# Tuning a minibinder for a bacterial pseudouridine synthase domain

The target is a bacterial pseudouridine synthase RsuA/RluA-like domain-containing protein.

Target sequence: MRYFMLNKPAGCITAKRDFAGRSTVYDHVPTHFPELPHVGRLDYATEGLLLFTDDGRLAQALLNPGFKGRASPETVPPLAKVYRVKVRDRLDPDDHRIKLLEQPLRYRSGVVTRPALSRFVLHRTRASWLEVTLFEGRHRQVRMLCERSGLQVLKLRRIALGPLELGDLRLRWCRPLHEAEVGALYEAAMPADPRPPFHQLDDSRQARDARPEAREGHVSEEKGR

Starting binder: MTPEERKKAKEILAKFLELLEEFKKVVDSDSEEDEKRTLELQKKIDKIPDTPDYKRAEAEFLR

All structures and binding effects here are computed, and confirming them would take experiments.

## 1. What does p.Leu17Phe/p.Asp30Glu do?

In the binder's first helix, Leu17 rests against target Arg22. Binder loop residue Asp30 forms a salt bridge with target Lys86 and a backbone hydrogen bond to Arg126.

The pair is predicted to improve binding and is kept. Phe17 reaches target Ile13 as well as Arg22, while Glu30 retains only the hydrogen bond. The ring's broader greasy surface may outweigh the lost salt bridge.

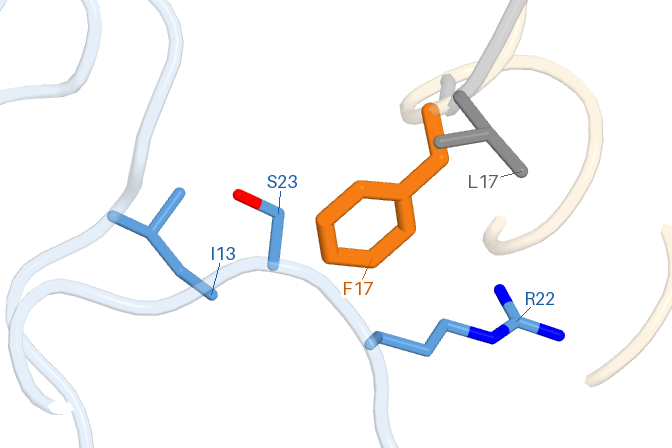
The p.Leu17Phe substitution, with the old side chain gray, the new one orange, and target Ile13, Arg22 and Ser23 blue. These views use one predicted model apiece and draw its polar contacts as dashes; only those that persist from model to model count as bonds in the text.

## 2. How does p.Glu32Ile/p.Glu35Asp fare?

On the binder's second helix, Glu32 touches target Arg126, while Glu35 pairs with target Lys86 and Arg126 and contacts Leu154.

Predicted binding is far weaker than for the best design so far. Ile32 still touches Arg126, but Asp35 loses both salt bridges, perhaps because it is too short.

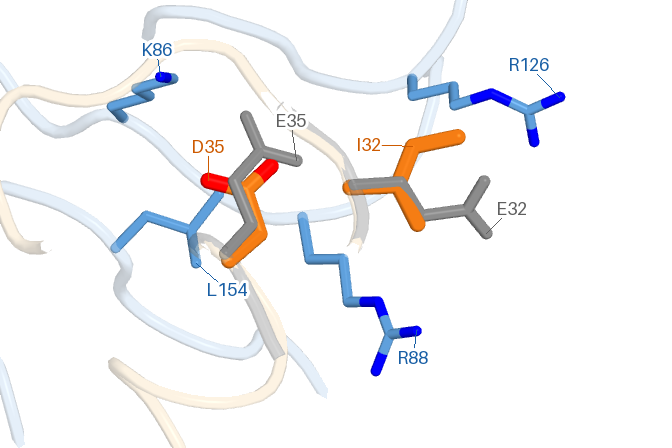
The p.Glu32Ile/p.Glu35Asp pair beside target Lys86, Arg88, Arg126 and Leu154.

## 3. What comes of p.Asp46Ser/p.Phe61Leu?

The binder's Asp46, in the second helix, hydrogen-bonds to target Tyr44 and pairs with Arg140. Its third-helix Phe61 lies against target Phe19.

This variant is expected to be a weaker binder. Ser46 only grazes its partners, and Leu61 has no lasting contact. Losing either the charge pair or the aromatic packing could be responsible.

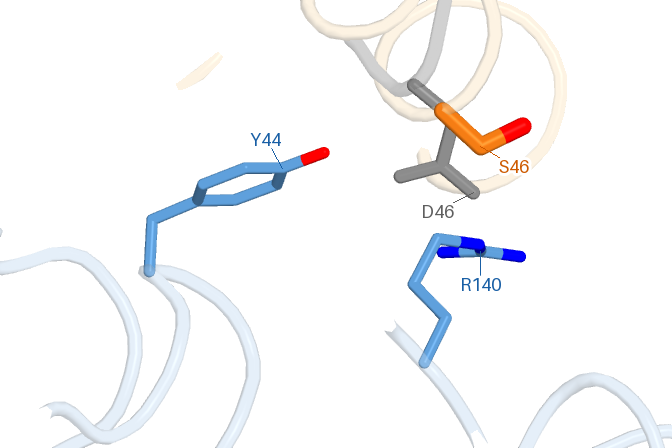
The p.Asp46Ser substitution beside target Tyr44 and Arg140.

## 4. Does p.Phe17Leu/p.Arg63Lys help or hurt?

Binder Phe17 covers target Ile13 and Arg22, while the binder's terminal Arg63 brushes target Ala15, Lys16 and Arg41.

The change is expected to hurt. Leu17 contacts target Ala20, Gly21 and Arg22 but misses Ile13, and Lys63 finds no steady partner. Binder Phe16 and Leu62 also leave Ile13, suggesting that covering this hydrophobic residue matters.

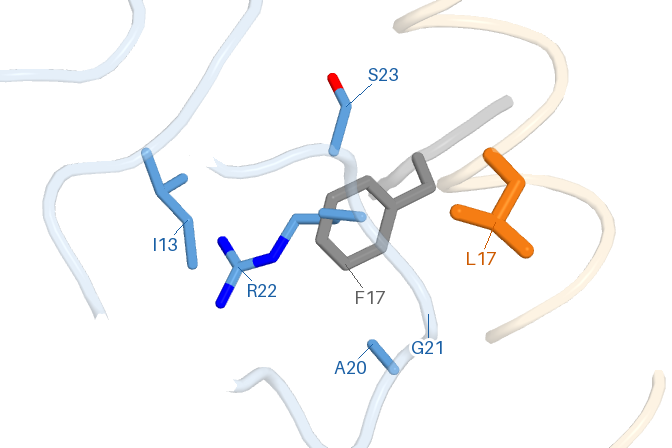
The p.Phe17Leu substitution near target Ile13, Ala20, Gly21 and Arg22.

## 5. What happens with p.Phe23Tyr/p.Gln42Tyr?

The binder's first-helix Phe23 nestles against target Ala10, Gly11, Tyr44 and Ala45. Its second-helix Gln42 hydrogen-bonds to target Arg143 and the Val153 backbone.

The two tyrosines are predicted to impair binding. Tyr23 keeps only Ala45, and Tyr42 trades glutamine's bonds for packing and a hydrogen bond to target Arg140. Both sites may accommodate extra bulk poorly.

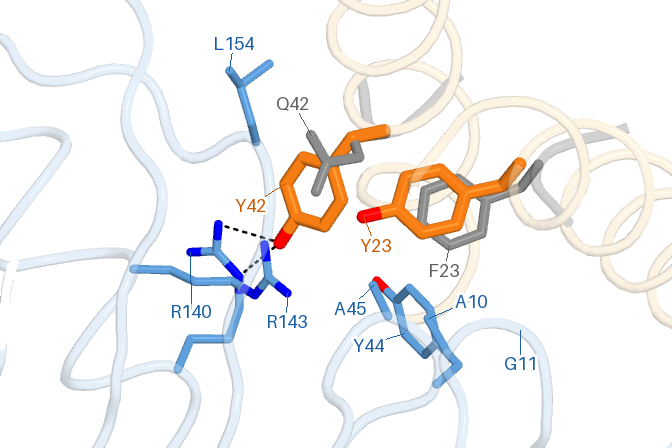
The p.Phe23Tyr/p.Gln42Tyr pair among target Ala10, Gly11, Tyr44, Ala45, Arg140 and Arg143.

## 6. What is the effect of p.Glu30Lys/p.Asp46Ala?

Binder Glu30 makes a backbone hydrogen bond to target Arg126, and binder Asp46 engages target Tyr44 and Arg140.

Predicted binding is much weaker, and the binder cannot be placed reliably. Removing two acids and adding a positive charge probably suits these basic patches badly.

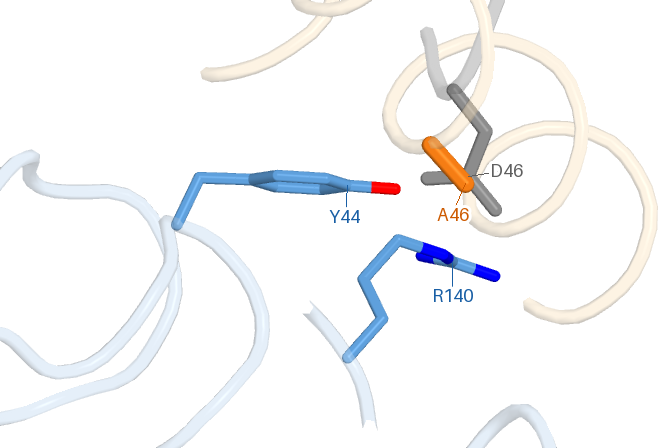
The p.Asp46Ala substitution, overlaid on the earlier design's pose, with target Tyr44 and Arg140.

## 7. Where does p.Leu39Ala/p.Ile45Phe lead?

Along the binder's second helix, Leu39 meets target Arg88, Gln152 and Leu154, while Ile45 leans on target Tyr44.

The result is expected to be a far weaker binder, with no dependable bound arrangement. Alanine may leave a gap, or phenylalanine may crowd Tyr44; this trial cannot separate the two.

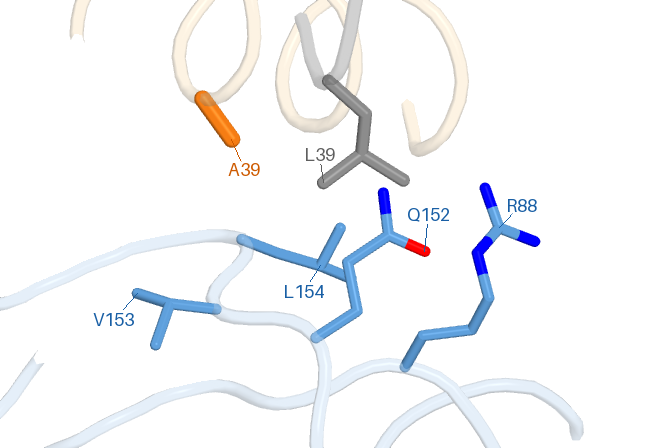
The p.Leu39Ala substitution beside target Arg88, Gln152, Val153 and Leu154.

## 8. How does p.Glu35Gln/p.Pro49Gln turn out?

Binder Glu35 pairs with target Lys86 and Arg126 and touches Leu154. Pro49, farther along the same binder helix, has no steady contact.

These substitutions are expected to help, and both carry forward. Gln35 keeps Leu154 without the salt bridges, and Gln49 reaches target Tyr44. Binder Glu30 now pairs with Lys86 and binder Glu58 with target Arg41, which may compensate. Replacing proline could also steady the helix.

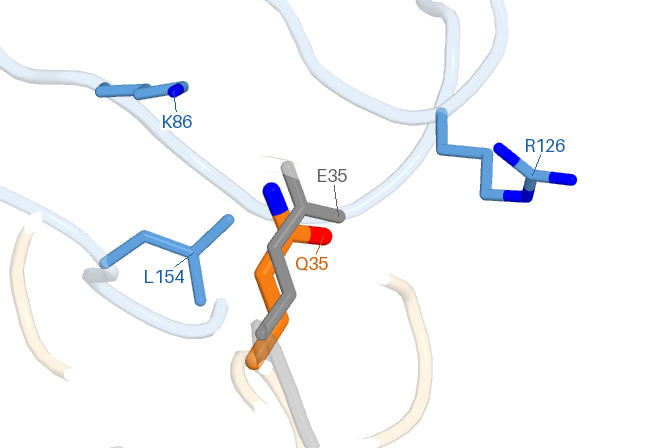
The p.Glu35Gln substitution with target Lys86, Arg126 and Leu154.

## 9. What does p.Phe23Asn/p.Arg63Glu change?

Binder Phe23 covers the patch around target Ala10 and Ala45, while binder Arg63 skims target Lys16 and Arg41.

The pair is predicted to impair binding severely, and no trustworthy complex emerges. Small, polar asparagine is probably a poor match for that nonpolar patch, although the charge reversal may contribute.

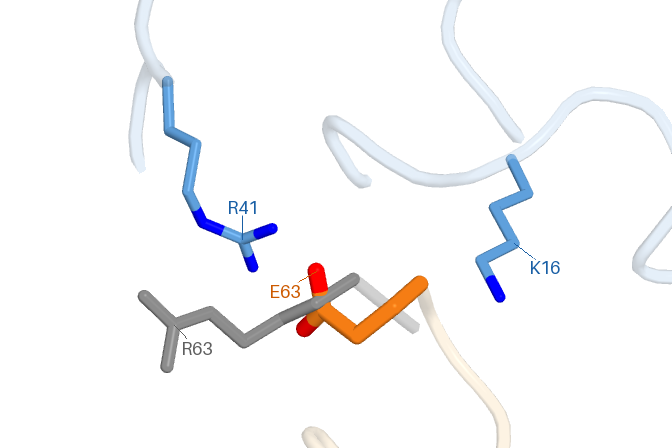
The p.Arg63Glu substitution, overlaid on the earlier design's pose, near target Lys16 and Arg41.

## 10. How does p.Ile45Leu/p.Gln49Met compare?

Binder Ile45 and Gln49 both rest on target Tyr44.

Predicted binding is about the same, so the best design so far stays. Both replacements still touch Tyr44, which seems to accept varied neighbors. Binder Gln42 loses its bonds to target Arg143 and Val153, and the contacts do not explain why that costs so little.

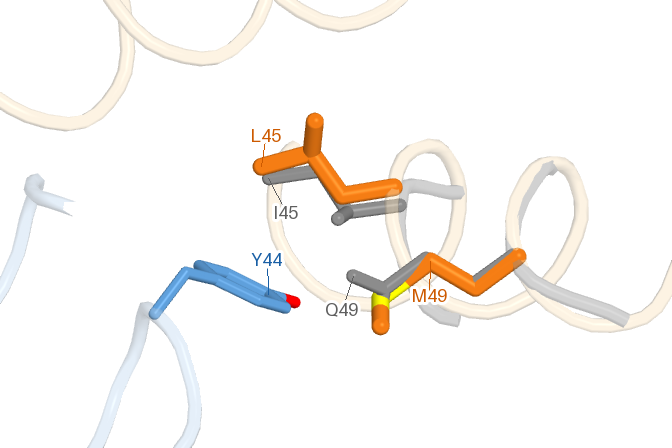
The p.Ile45Leu/p.Gln49Met pair beside target Tyr44.

## 11. What follows from p.Phe17Glu/p.Leu62Asp?

The binder's Phe17 and third-helix Leu62 share target Ile13 and Phe19, and also touch target Arg22 and Ala15, respectively.

The two acids are expected to hurt greatly. The binder shifts, Glu17 retains only Arg22, and Asp62 makes only glancing contacts. Despite the basic residues nearby, this patch appears to need hydrophobic partners.

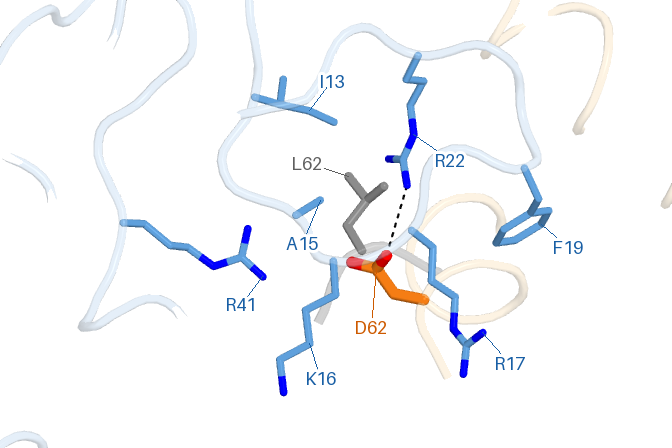
The p.Leu62Asp substitution among target Ile13, Ala15, Lys16, Phe19 and Arg41.

## 12. Does p.Glu30Met/p.Lys36Tyr help or hurt?

Binder Glu30 forms a salt bridge with target Lys86, and the binder's second-helix Lys36 just reaches target Arg88.

Predicted binding is far weaker, and the binder's placement is uncertain. Methionine cannot supply the charge pair, which may matter more now that binder position 35 is neutral, but the bulky tyrosine could also interfere.

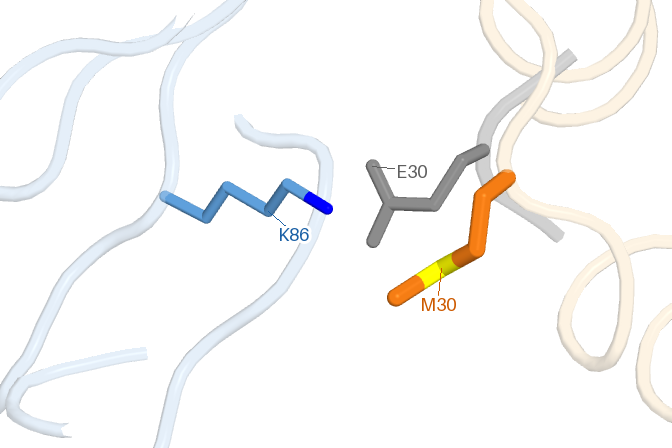
The p.Glu30Met substitution, overlaid on the earlier design's pose, beside target Lys86.

## 13. What happens with p.Ile45Leu/p.Gln49Ile?

Binder Ile45 and Gln49 again start out against target Tyr44.

Binding is predicted to be essentially unchanged, and neither substitution is kept. Both new residues contact Tyr44, joined by binder Phe16. As in trial 10, a greasier position 49 seems to add little.

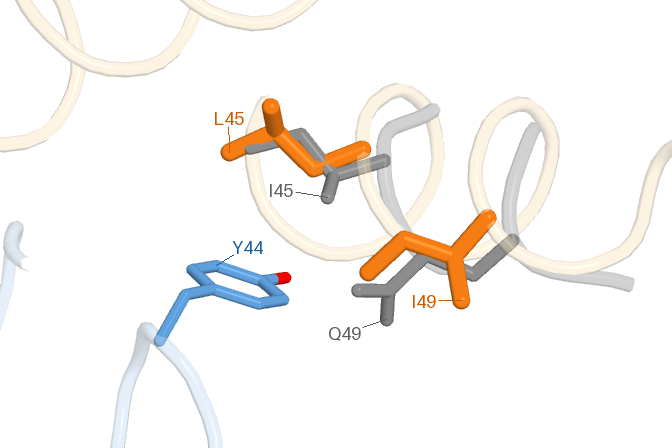
The p.Ile45Leu/p.Gln49Ile pair beside target Tyr44.

## 14. How does p.Glu32Asp/p.Ile45Gly fare?

Binder Glu32 lies against target Arg126, and binder Ile45 against target Tyr44.

This variant is expected to be a stronger binder and becomes the best design so far. Asp32 forms a salt bridge with target Arg88, and binder Gln35 gains a hydrogen bond to the Arg126 backbone. Gly45 hardly reaches Tyr44, so the polar gains may outweigh lost packing, though neither substitution is tested alone.

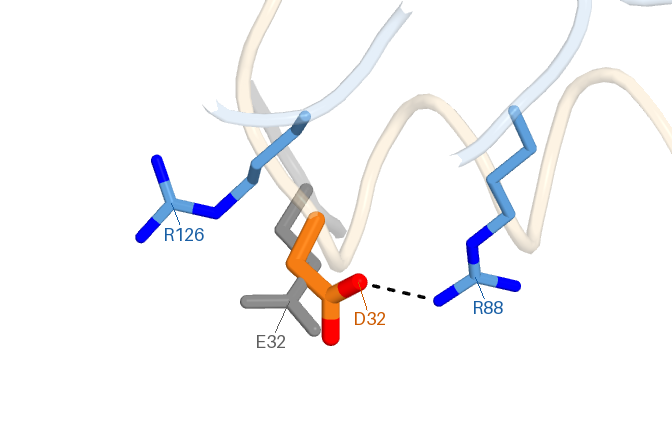
The p.Glu32Asp substitution with target Arg88 and Arg126.

## 15. What comes of p.Phe17Asn/p.Gln35Lys?

Binder Phe17 sits on target Ile13 and Arg22. Binder Gln35 bonds to the backbone of target Arg126 and contacts Leu154.

The change is predicted to impair binding sharply, leaving no reliable placement. Asparagine probably gives up the ring's packing, while lysine may be repelled by target Lys86 and Arg126.

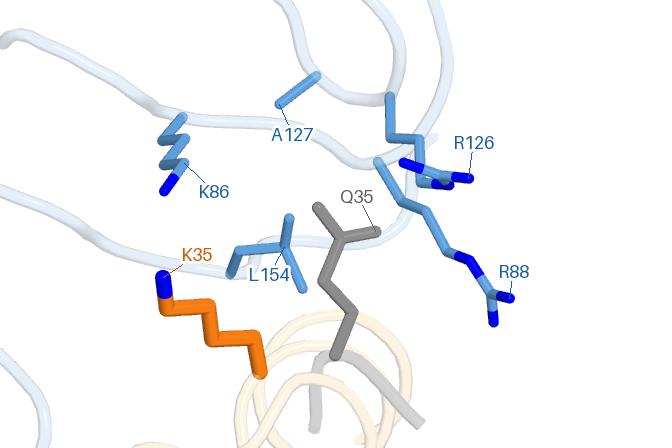
The p.Gln35Lys substitution, overlaid on the earlier design's pose, near target Lys86, Arg88, Arg126 and Leu154.

## 16. What does p.Leu13Ile/p.Asp46Gly do?

The binder's first-helix Leu13 grazes target Arg22, while its Asp46 bonds to target Tyr44 and Arg140.

Predicted binding is weaker. Ile13 picks up target Phe19, but Gly46 loses the hydrogen bonds and salt bridge. Every trial removing Asp46 fares worse, which suggests it matters, although each includes another substitution.

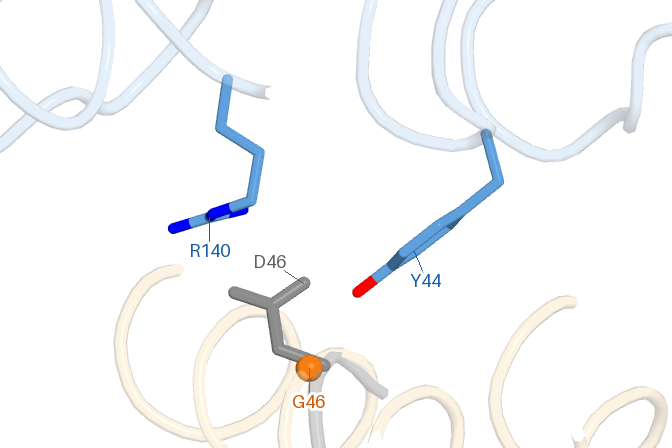
The p.Asp46Gly substitution beside target Tyr44 and Arg140.

## What does this target want from a binder?

The overall best design comes from trial 14 and carries p.Leu17Phe/p.Asp30Glu/p.Glu32Asp/p.Glu35Gln/p.Ile45Gly/p.Pro49Gln. Its interface is modelled confidently, and it is expected to be a much stronger binder than the starting design.

Final binder: MTPEERKKAKEILAKFFELLEEFKKVVDSESDEDQKRTLELQKKGDKIQDTPDYKRAEAEFLR

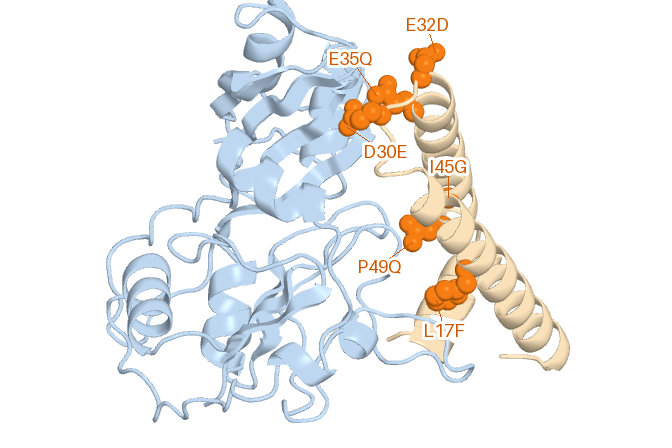
The final complex, with the target pale blue, the binder pale orange and side chains that differ from the start as orange spheres.

The predictions favor hydrophobic cover from binder Phe17 and Leu62 on target Ile13, binder Phe61 on target Phe19, binder Phe23 on target Ala10, Gly11 and Ala45, and binder Leu39 on target Leu154. They also favor acids at binder positions 30, 32 and 46, facing target Lys86, Arg88 and Arg140, respectively. Glutamines at binder positions 35 and 42 supply hydrogen bonds to the target's backbone, while positions 45 and 49 look more forgiving.

Since all substitutions come in pairs, these preferences are inferences. On the binder, the predictions argue against polar replacements at 17, 23 and 62, lysine at 30 or 35, and trimming Leu39 or Asp46.